# Designing a minibinder against a bacterial YdhG-like domain

A tryptophan on a loop marks this site on a bacterial YdhG-like domain-containing protein. Beside it lie β-strands carrying isoleucine, leucine and histidine, bordered by lysines and arginines. The binder is a 75-residue helical miniprotein. All structures and outcomes here come from computer modelling, not from laboratory measurement.

Target sequence: MPKLATADTTAAVDQFMAALDHPFKAEIEALRRAMRAVDPSIAEGIKWNAPSWRTSDYFATTHLRSKAGLGLILHLGAKARELPEGGLQIADPTGLLKWLGKDRAQVEFTSAADFMAKLPALQAVLKGWIRHV

Starting binder: MSRFLELSEEQRERLEDLLELYIFFREGYYQEIAEAAEENGGYISRREFRELVKGFREFEREFLRKVERVVREAQ

Folding the sequences together gives this model.
Amino acid sequence: MPKLATADTTAAVDQFMAALDHPFKAEIEALRRAMRAVDPSIAEGIKWNAPSWRTSDYFATTHLRSKAGLGLILHLGAKARELPEGGLQIADPTGLLKWLGKDRAQVEFTSAADFMAKLPALQAVLKGWIRHV
Amino acid sequence: MSRFLELSEEQRERLEDLLELYIFFREGYYQEIAEAAEENGGYISRREFRELVKGFREFEREFLRKVERVVREAQ
Repeated sequence: MPKLATADTTAAVDQFMAALDHPFKAEIEALRRAMRAVDPSIAEGIKWNAPSWRTSDYFATTHLRSKAGLGLILHLGAKARELPEGGLQIADPTGLLKWLGKDRAQVEFTSAADFMAKLPALQAVLKGWIRHV
Repeated sequence: MSRFLELSEEQRERLEDLLELYIFFREGYYQEIAEAAEENGGYISRREFRELVKGFREFEREFLRKVERVVREAQ
């Protein structure tokens, strides 16, 4: 019996999305497209039971139980890491990030309109974030 | 002045949001440990295990600080 699709694949995300019942399902699909547009090194997979994105390591994971509607957690993984002096240097002129700690932040989306409005700033933040991955 | 603080609806909602984030990260840490063991045939190196535990302890410390801040902030 062959194994099911590995978690670090688009096929795994497709399977997850097919079973997903979430008010922001369409926005998560749009986020998948937006991530591909940020940088060709970005791939998707299922990490921490949610649609997630990686380069060398996973750095972004959807927060599907966010009370705001949909959250996106930007992170540097579960293991302790050394950070650059002064911390993560992420340009965020519109204040998109809600920092949860020195190496993790959340972007929240409260509606389809809110998601679309935040998308350009999100893509700019992601370009900066992946330099630290 | 009362020795007890009444939590506003906003404070209660912020605490619920923090709880959901705690659950999110805790499940992630459990899955990292399980994946590391699976990749190595049921073994995890002492170094990798310590790095995961350290990361989780740092997360819990930051989480508790945020809980204290929500409770301490008035109105």

Initially, binder L21, F24 and F25 on helix 1 cover the strands, with both phenylalanines reaching target W48. Binder Y29 hydrogen-bonds to target R104 and the A78 backbone, while helix 2 meets the target's A78–A80 loop. Each variant is built on, and compared with, the best design so far.

## 1. G28A/E48D/K66S

G28A/E48D/K66S is a predicted gain for binding. On helix 1, alanine adds a methyl that rests against target W48, which glycine only grazed; alanine also favors helices. On helix 2, D48 keeps the salt bridge to target K79, while S66 gives up contacts with target W99 and L100. The added packing may explain the gain, though no mutation is tested alone. All three are carried forward.

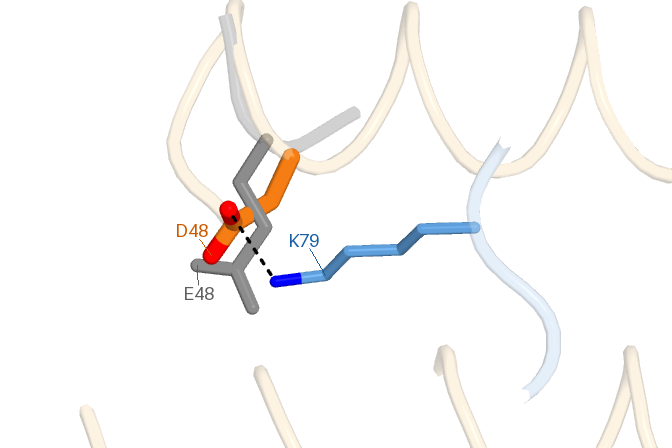
E48D beside target K79, with the old side chain gray, the new one orange and target residues blue. Dashes in these pictures mark polar contacts in a single prediction; the text follows the consensus of the predictions, so the two can differ.

## 2. I23E/E51L/V71L

Bearing I23E/E51L/V71L, the binder is predicted to bind about as strongly as before. Position 23 only brushes target R65, and position 71 stays clear of the target. L51 preserves the glutamate's packing on target K79 and its backbone hydrogen bond to A80, neither of which requires a charge. The mutations are not kept.

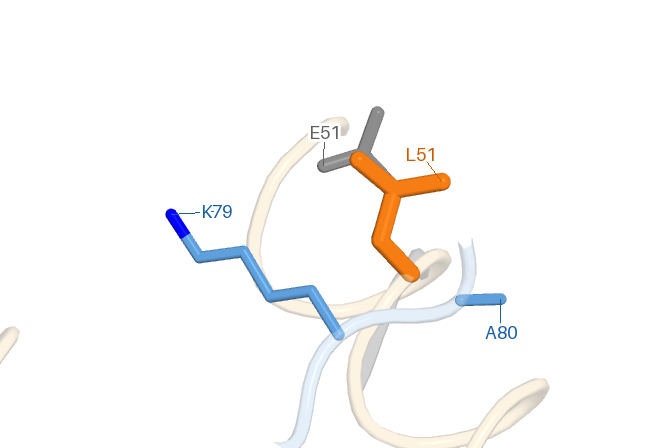
E51L with target K79 and A80.

## 3. E20Q/F25L/K54P

The predicted verdict on E20Q/F25L/K54P is a severely impaired binder. Q20 trades the salt bridge with target R65 for a hydrogen bond. L25 hardly reaches target I73, L100 and R104, which the phenyl ring covered. P54 loses target A80 and may distort helix 2. The missing ring and the proline are both plausible causes.

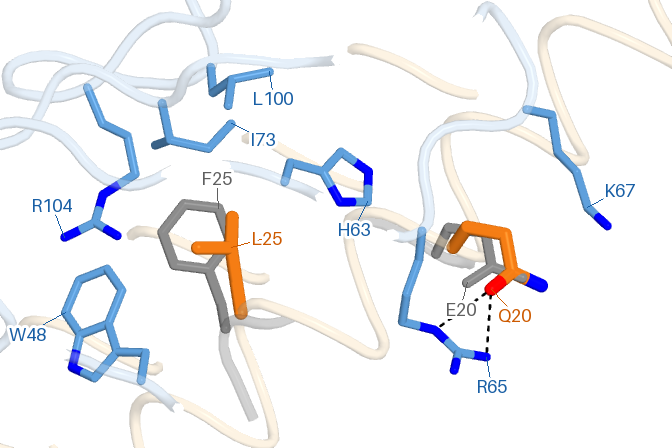
E20Q and F25L among target R65, K67, I73, L100 and R104.

## 4. E32W/L52V/F59S

With E32W/L52V/F59S, predicted affinity falls far below the best design so far. W32 packs against target A78 and K79 but forfeits the glutamate's salt bridge to K47 and hydrogen bond to W48. The shorter V52 loses target A78, and binder Y29 loses its hydrogen bond there. A new hydrogen bond from S59 to target R104 apparently cannot compensate.

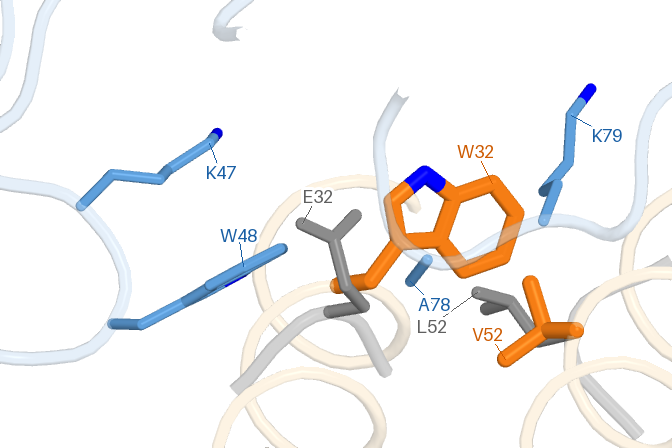
E32W and L52V near target K47, W48, A78 and K79.

## 5. E20D/F25W/Q31L

E20D/F25W/Q31L makes little difference to predicted binding, and is not kept. The shorter D20 loses target R65 but still touches K67. W25 retains target I73 and R104, exchanging L100 for W48 and H75, so a larger aromatic seems to fit. L31 lies against target W48 as glutamine did.

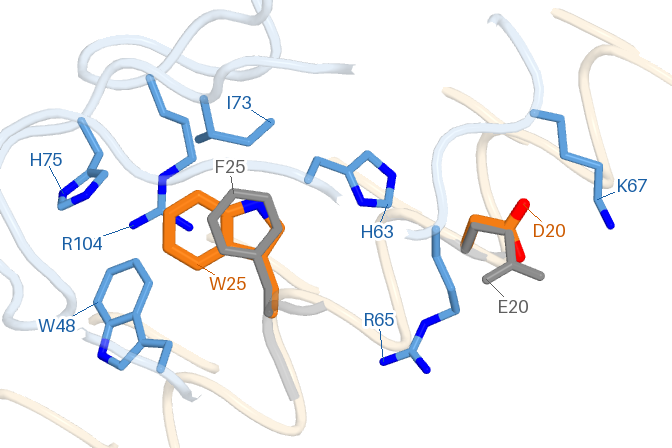
F25W and E20D with target W48, R65, K67, I73, H75 and R104.

## 6. E20H/F24M/E62I

Carrying E20H/F24M/E62I, the binder is expected to bind less strongly. M24 holds target T61, H63 and I73 but loses W48, suggesting that a flexible chain fills this space less well than a ring. H20 replaces the salt bridge to target R65 with a hydrogen bond to its backbone, and I62 only skims target G101, where glutamate packed.

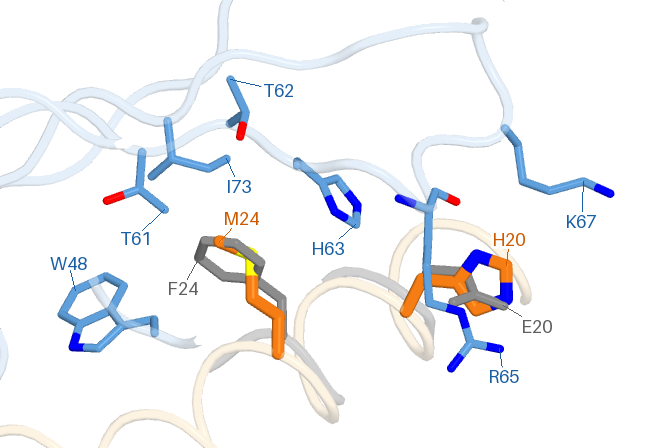
F24M and E20H facing target W48, T61, H63, R65 and I73.

## 7. F24N/Q31L/E58W

F24N/Q31L/E58W gives a greatly impaired binder in the prediction. The complex cannot be placed with confidence, so the new contacts are unknown. Small, polar asparagine replaces the ring that spanned target W48, T61, H63 and I73, and W58 cannot form the glutamate's salt bridge to target K102. Since Q31L was tolerated in variant 5, suspicion falls on those two.

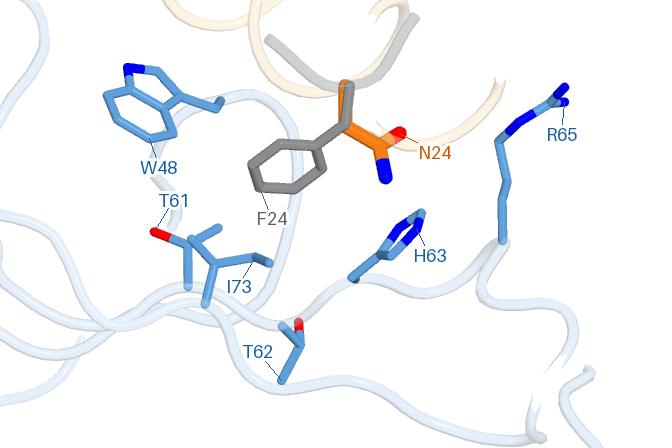
F24N laid onto the earlier design's pose, near target W48, T61, H63 and I73.

## 8. E20Q/A28S/E51L

For E20Q/A28S/E51L, computed affinity stays level with the best design so far, which stands. Q20 loses target R65 but keeps K67, S28 still meets target W48, and L51 preserves its loop contacts. The salt bridge to R65 thus looks dispensable, which points to F25L or K54P as the trouble in variant 3.

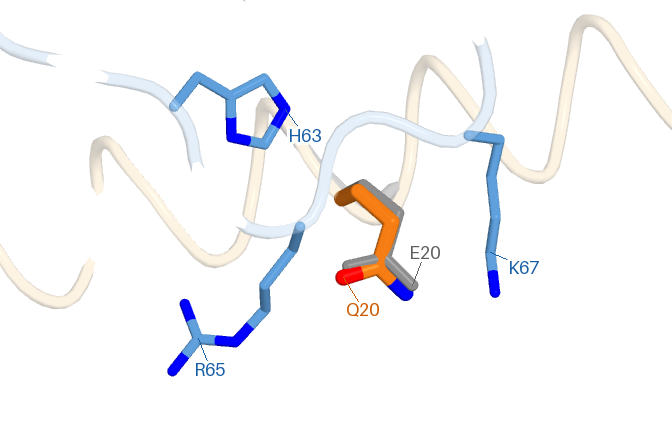
E20Q near target H63, R65 and K67.

## 9. F25Y/Q31L/E62A

F25Y/Q31L/E62A is neutral for predicted binding, and is not adopted. Y25 keeps an aromatic ring on target I73 and R104, though it loses L100. L31 touches target N49 as well as W48, and A62 contacts target L100 instead of G101. The ring at position 25 probably matters more than its exact identity.

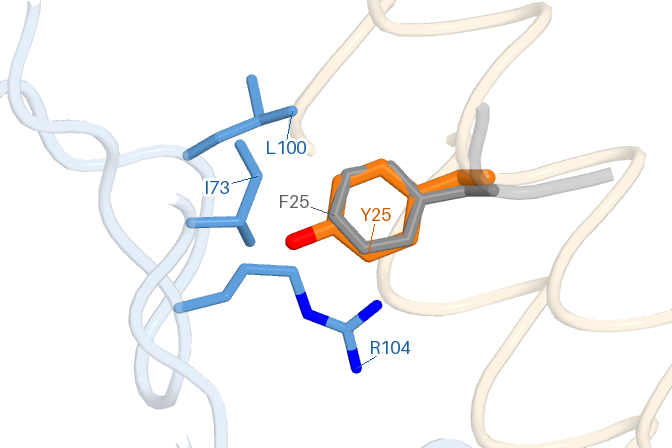
F25Y with target I73, L100 and R104.

## 10. I23D/L52W/F59Q

With I23D/L52W/F59Q, the binder's modelled strength is essentially unchanged. W52 covers target A78 and K79 just as leucine did, so this position appears to have room for bulk. D23 remains at the fringe near target R65. Q59 gains a hydrogen bond to target R104, without net benefit. None is carried forward.

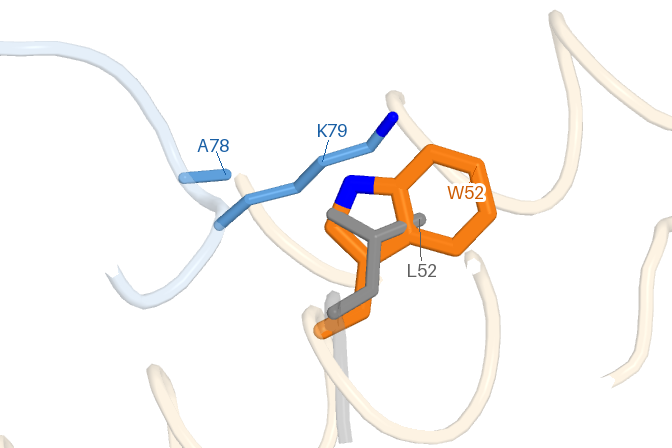
L52W against target A78 and K79.

## 11. L21M/D48E/E51R

The prediction for L21M/D48E/E51R is an impaired binder. M21 leaves target H63 for R104 and A105 while retaining L100. Binder E48 keeps the salt bridge to target K79, but R51 puts a positive charge beside that lysine. Repulsion or the altered packing could outweigh the new salt bridges from binder D17 to target K67 and K98.

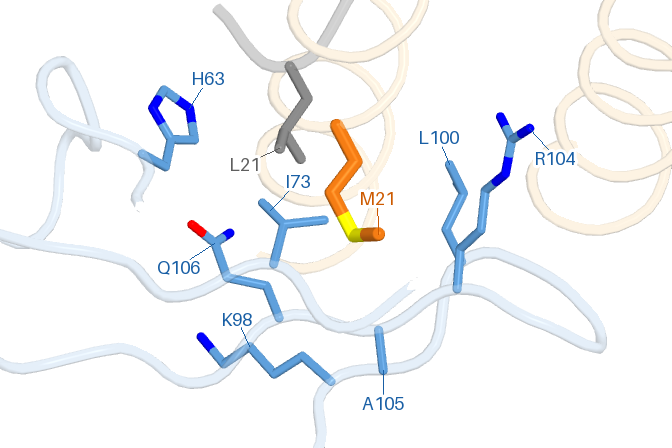
L21M among target H63, L100, R104 and A105.

## 12. E20R/E51P/E62Q

Predicted affinity for E20R/E51P/E62Q matches the best design so far, which is retained. R20 hydrogen-bonds to the backbone of target R65 and is tolerated despite its like charge near K67. P51 preserves the packing on target K79 and the backbone hydrogen bond to A80. Q62 loses target G101 at no evident cost.

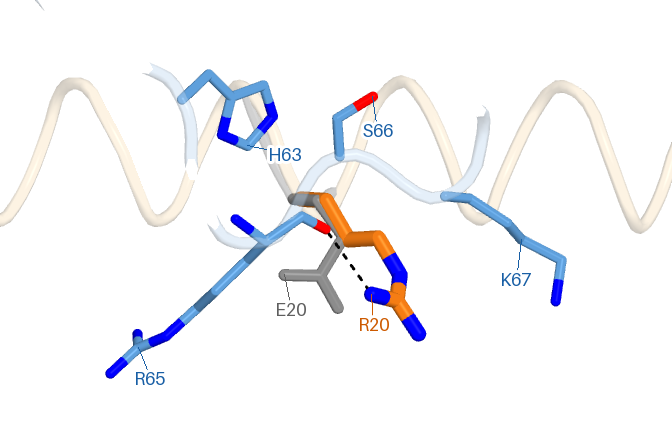
E20R beside target R65 and K67.

## 13. D17R/E32T/E35Q

D17R/E32T/E35Q is a predicted loss for binding. T32 keeps its contacts with target W48 and A78, but neither it nor Q35 can form the salt bridges the glutamates made to target K47. R17 leaves target K67 and pairs with E108, close to the positive K98. Leaving K47 without an acidic partner is a likely contributor.

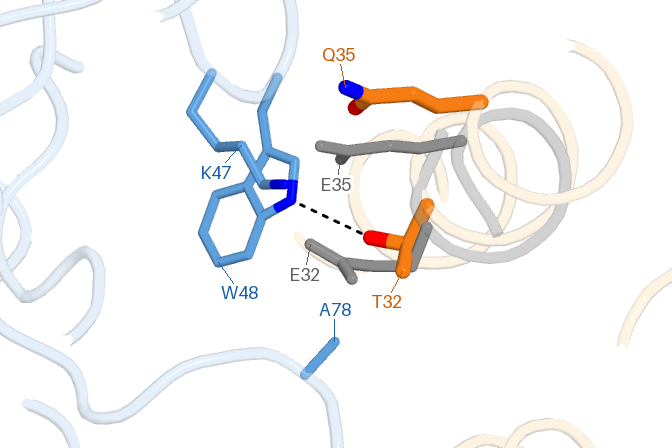
E32T and E35Q near target K47, W48 and A78.

## 14. F24S/F25L/E51H

Bearing F24S/F25L/E51H, the binder is predicted to bind far less strongly. S24 abandons the phenylalanine's packing for a hydrogen bond to target R65, and L25 retains only target I73. H51 touches target K79 and A80 but loses the backbone hydrogen bond. The binder shifts and its Y29 leaves target A78, probably because both central rings are gone.

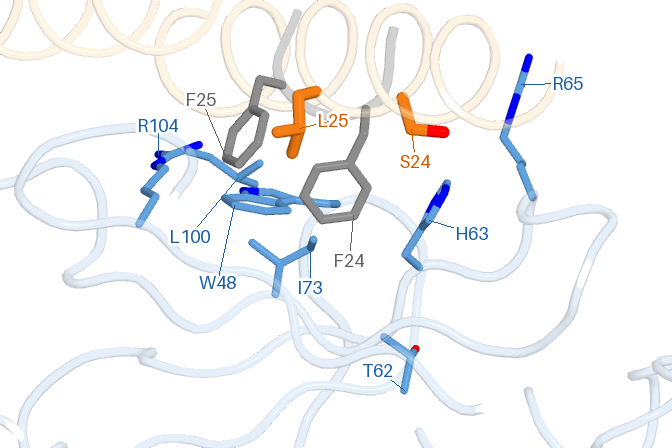
F24S and F25L with target W48, H63, R65, I73, L100 and R104.

## 15. E20W/A28Y/Q31S

E20W/A28Y/Q31S comes out as a much poorer binder in the model. Y28 reaches past target W48 to hydrogen-bond with H75 and the G77 and A78 backbone. S31 hydrogen-bonds to target W48, and W20 keeps target R65 but loses K67. Meanwhile, binder L21 and F24 both lose target H63, so the added bulk may lever helix 1 out of place.

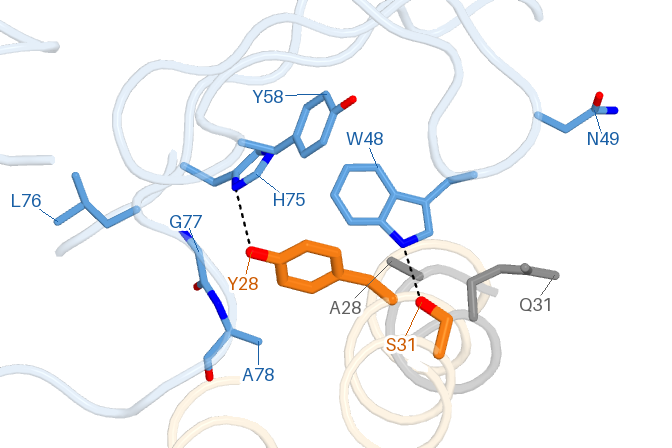
A28Y and Q31S near target W48, H75, G77 and A78.

## 16. D17S/E51L/F59V

With D17S/E51L/F59V, predicted affinity improves on the best design so far. S17 only grazes target K67, where aspartate packed. L51 keeps the contacts with target K79 and A80, and V59, like the phenylalanine, scarcely reaches target R104. These contacts do not explain the gain, and E51L appeared in two neutral variants. All three mutations are carried forward.

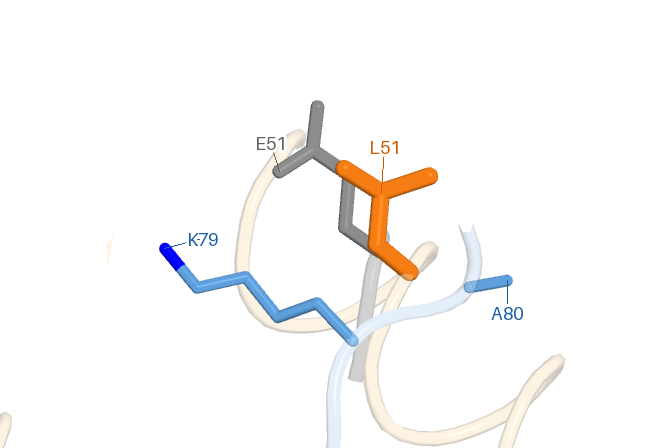
E51L beside target K79 and A80.

## 17. L21Q/F24N/L51K

L21Q/F24N/L51K is a large predicted loss for binding. The binder docks differently: Q21 moves from target H63 and L100 to K47 and W48, while N24 sits by target I73, H75 and R104. K51 loses the target's K79–A80 loop altogether. Two polar replacements in the hydrophobic center probably remove what held the original pose.

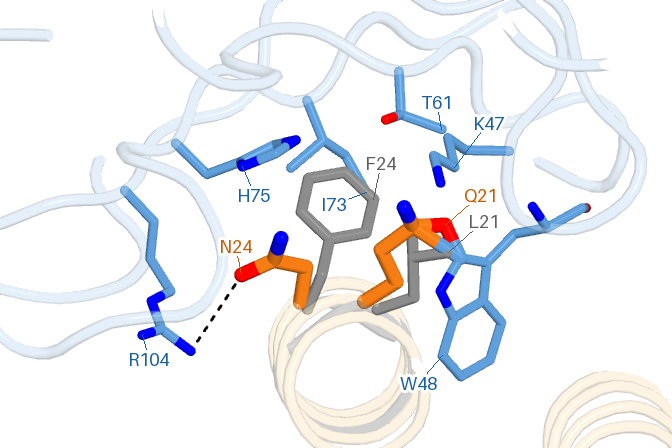
F24N and L21Q, with the old binder laid onto the new pose, near target K47, W48, I73, H75 and R104.

## 18. R12Q/E20A/E58S

Carrying R12Q/E20A/E58S, the binder is expected to bind with similar strength. Position 12 makes no lasting target contact either way. A20 loses target R65 but still touches K67, and S58 swaps the salt bridge to target K102 for a hydrogen bond to R104. Neither salt bridge seems essential. The mutations are not kept.

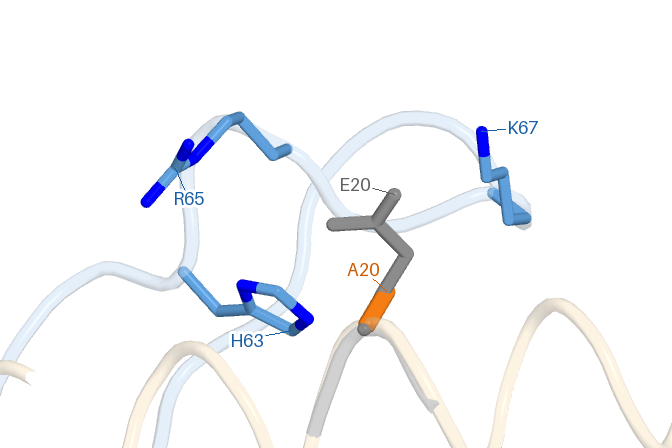
E20A near target H63, R65 and K67.

## 19. F24H/D48N/L52M

The predicted verdict on F24H/D48N/L52M is a heavily impaired binder. H24 keeps only target I73, losing W48, T61 and H63, so a smaller, polar ring appears to be a poor substitute for phenylalanine. Binder N48 still touches target K79 but loses the salt bridge, and M52 loses target A78. Each may contribute.

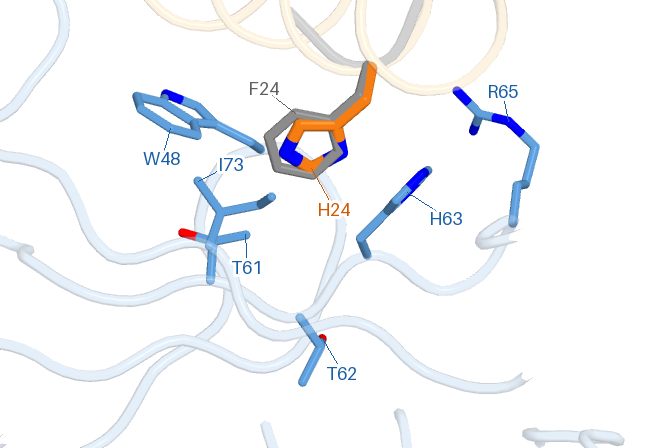
F24H facing target W48, T61, H63 and I73.

## The best design

The best design overall is variant 16, which differs from the start by D17S/G28A/E48D/E51L/F59V/K66S. Its modelled interface is confident, and it is predicted to bind far better than the starting binder.

Final binder: MSRFLELSEEQRERLESLLELYIFFREAYYQEIAEAAEENGGYISRRDFRLLVKGFREVEREFLRSVERVVREAQ

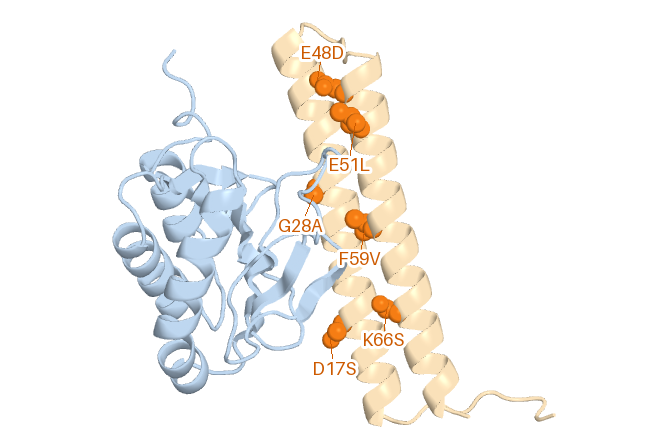
The whole final complex, with the target pale blue, the binder pale orange and side chains that differ from the start as orange spheres.

## What this target wants from a binder

Because the mutations came in groups, these preferences are inferences. The predictions favor a hydrophobic center on helix 1. Every variant replacing binder F24, which spans target W48, T61, H63 and I73, fares worse. They also favor leucine at binder position 21, an aromatic at 25 and a small residue at 28, against target W48. Binder Y29 is never mutated, but its hydrogen bond to target A78 disappears in several of the poorest variants.

Around this center, the predictions favor binder glutamates at 32 and 35 facing target K47, an acid at binder position 48 facing target K79, and a side chain at 52 that reaches target A78, as leucine and tryptophan do. Binder positions 20, 23, 31, 58, 59 and 62 accept varied chemistry.

The predictions argue against polar replacements at binder positions 21 and 24, leucine at 25, bulk at 28 and positive charge at 51. New hydrogen bonds do not appear to make up for lost central packing.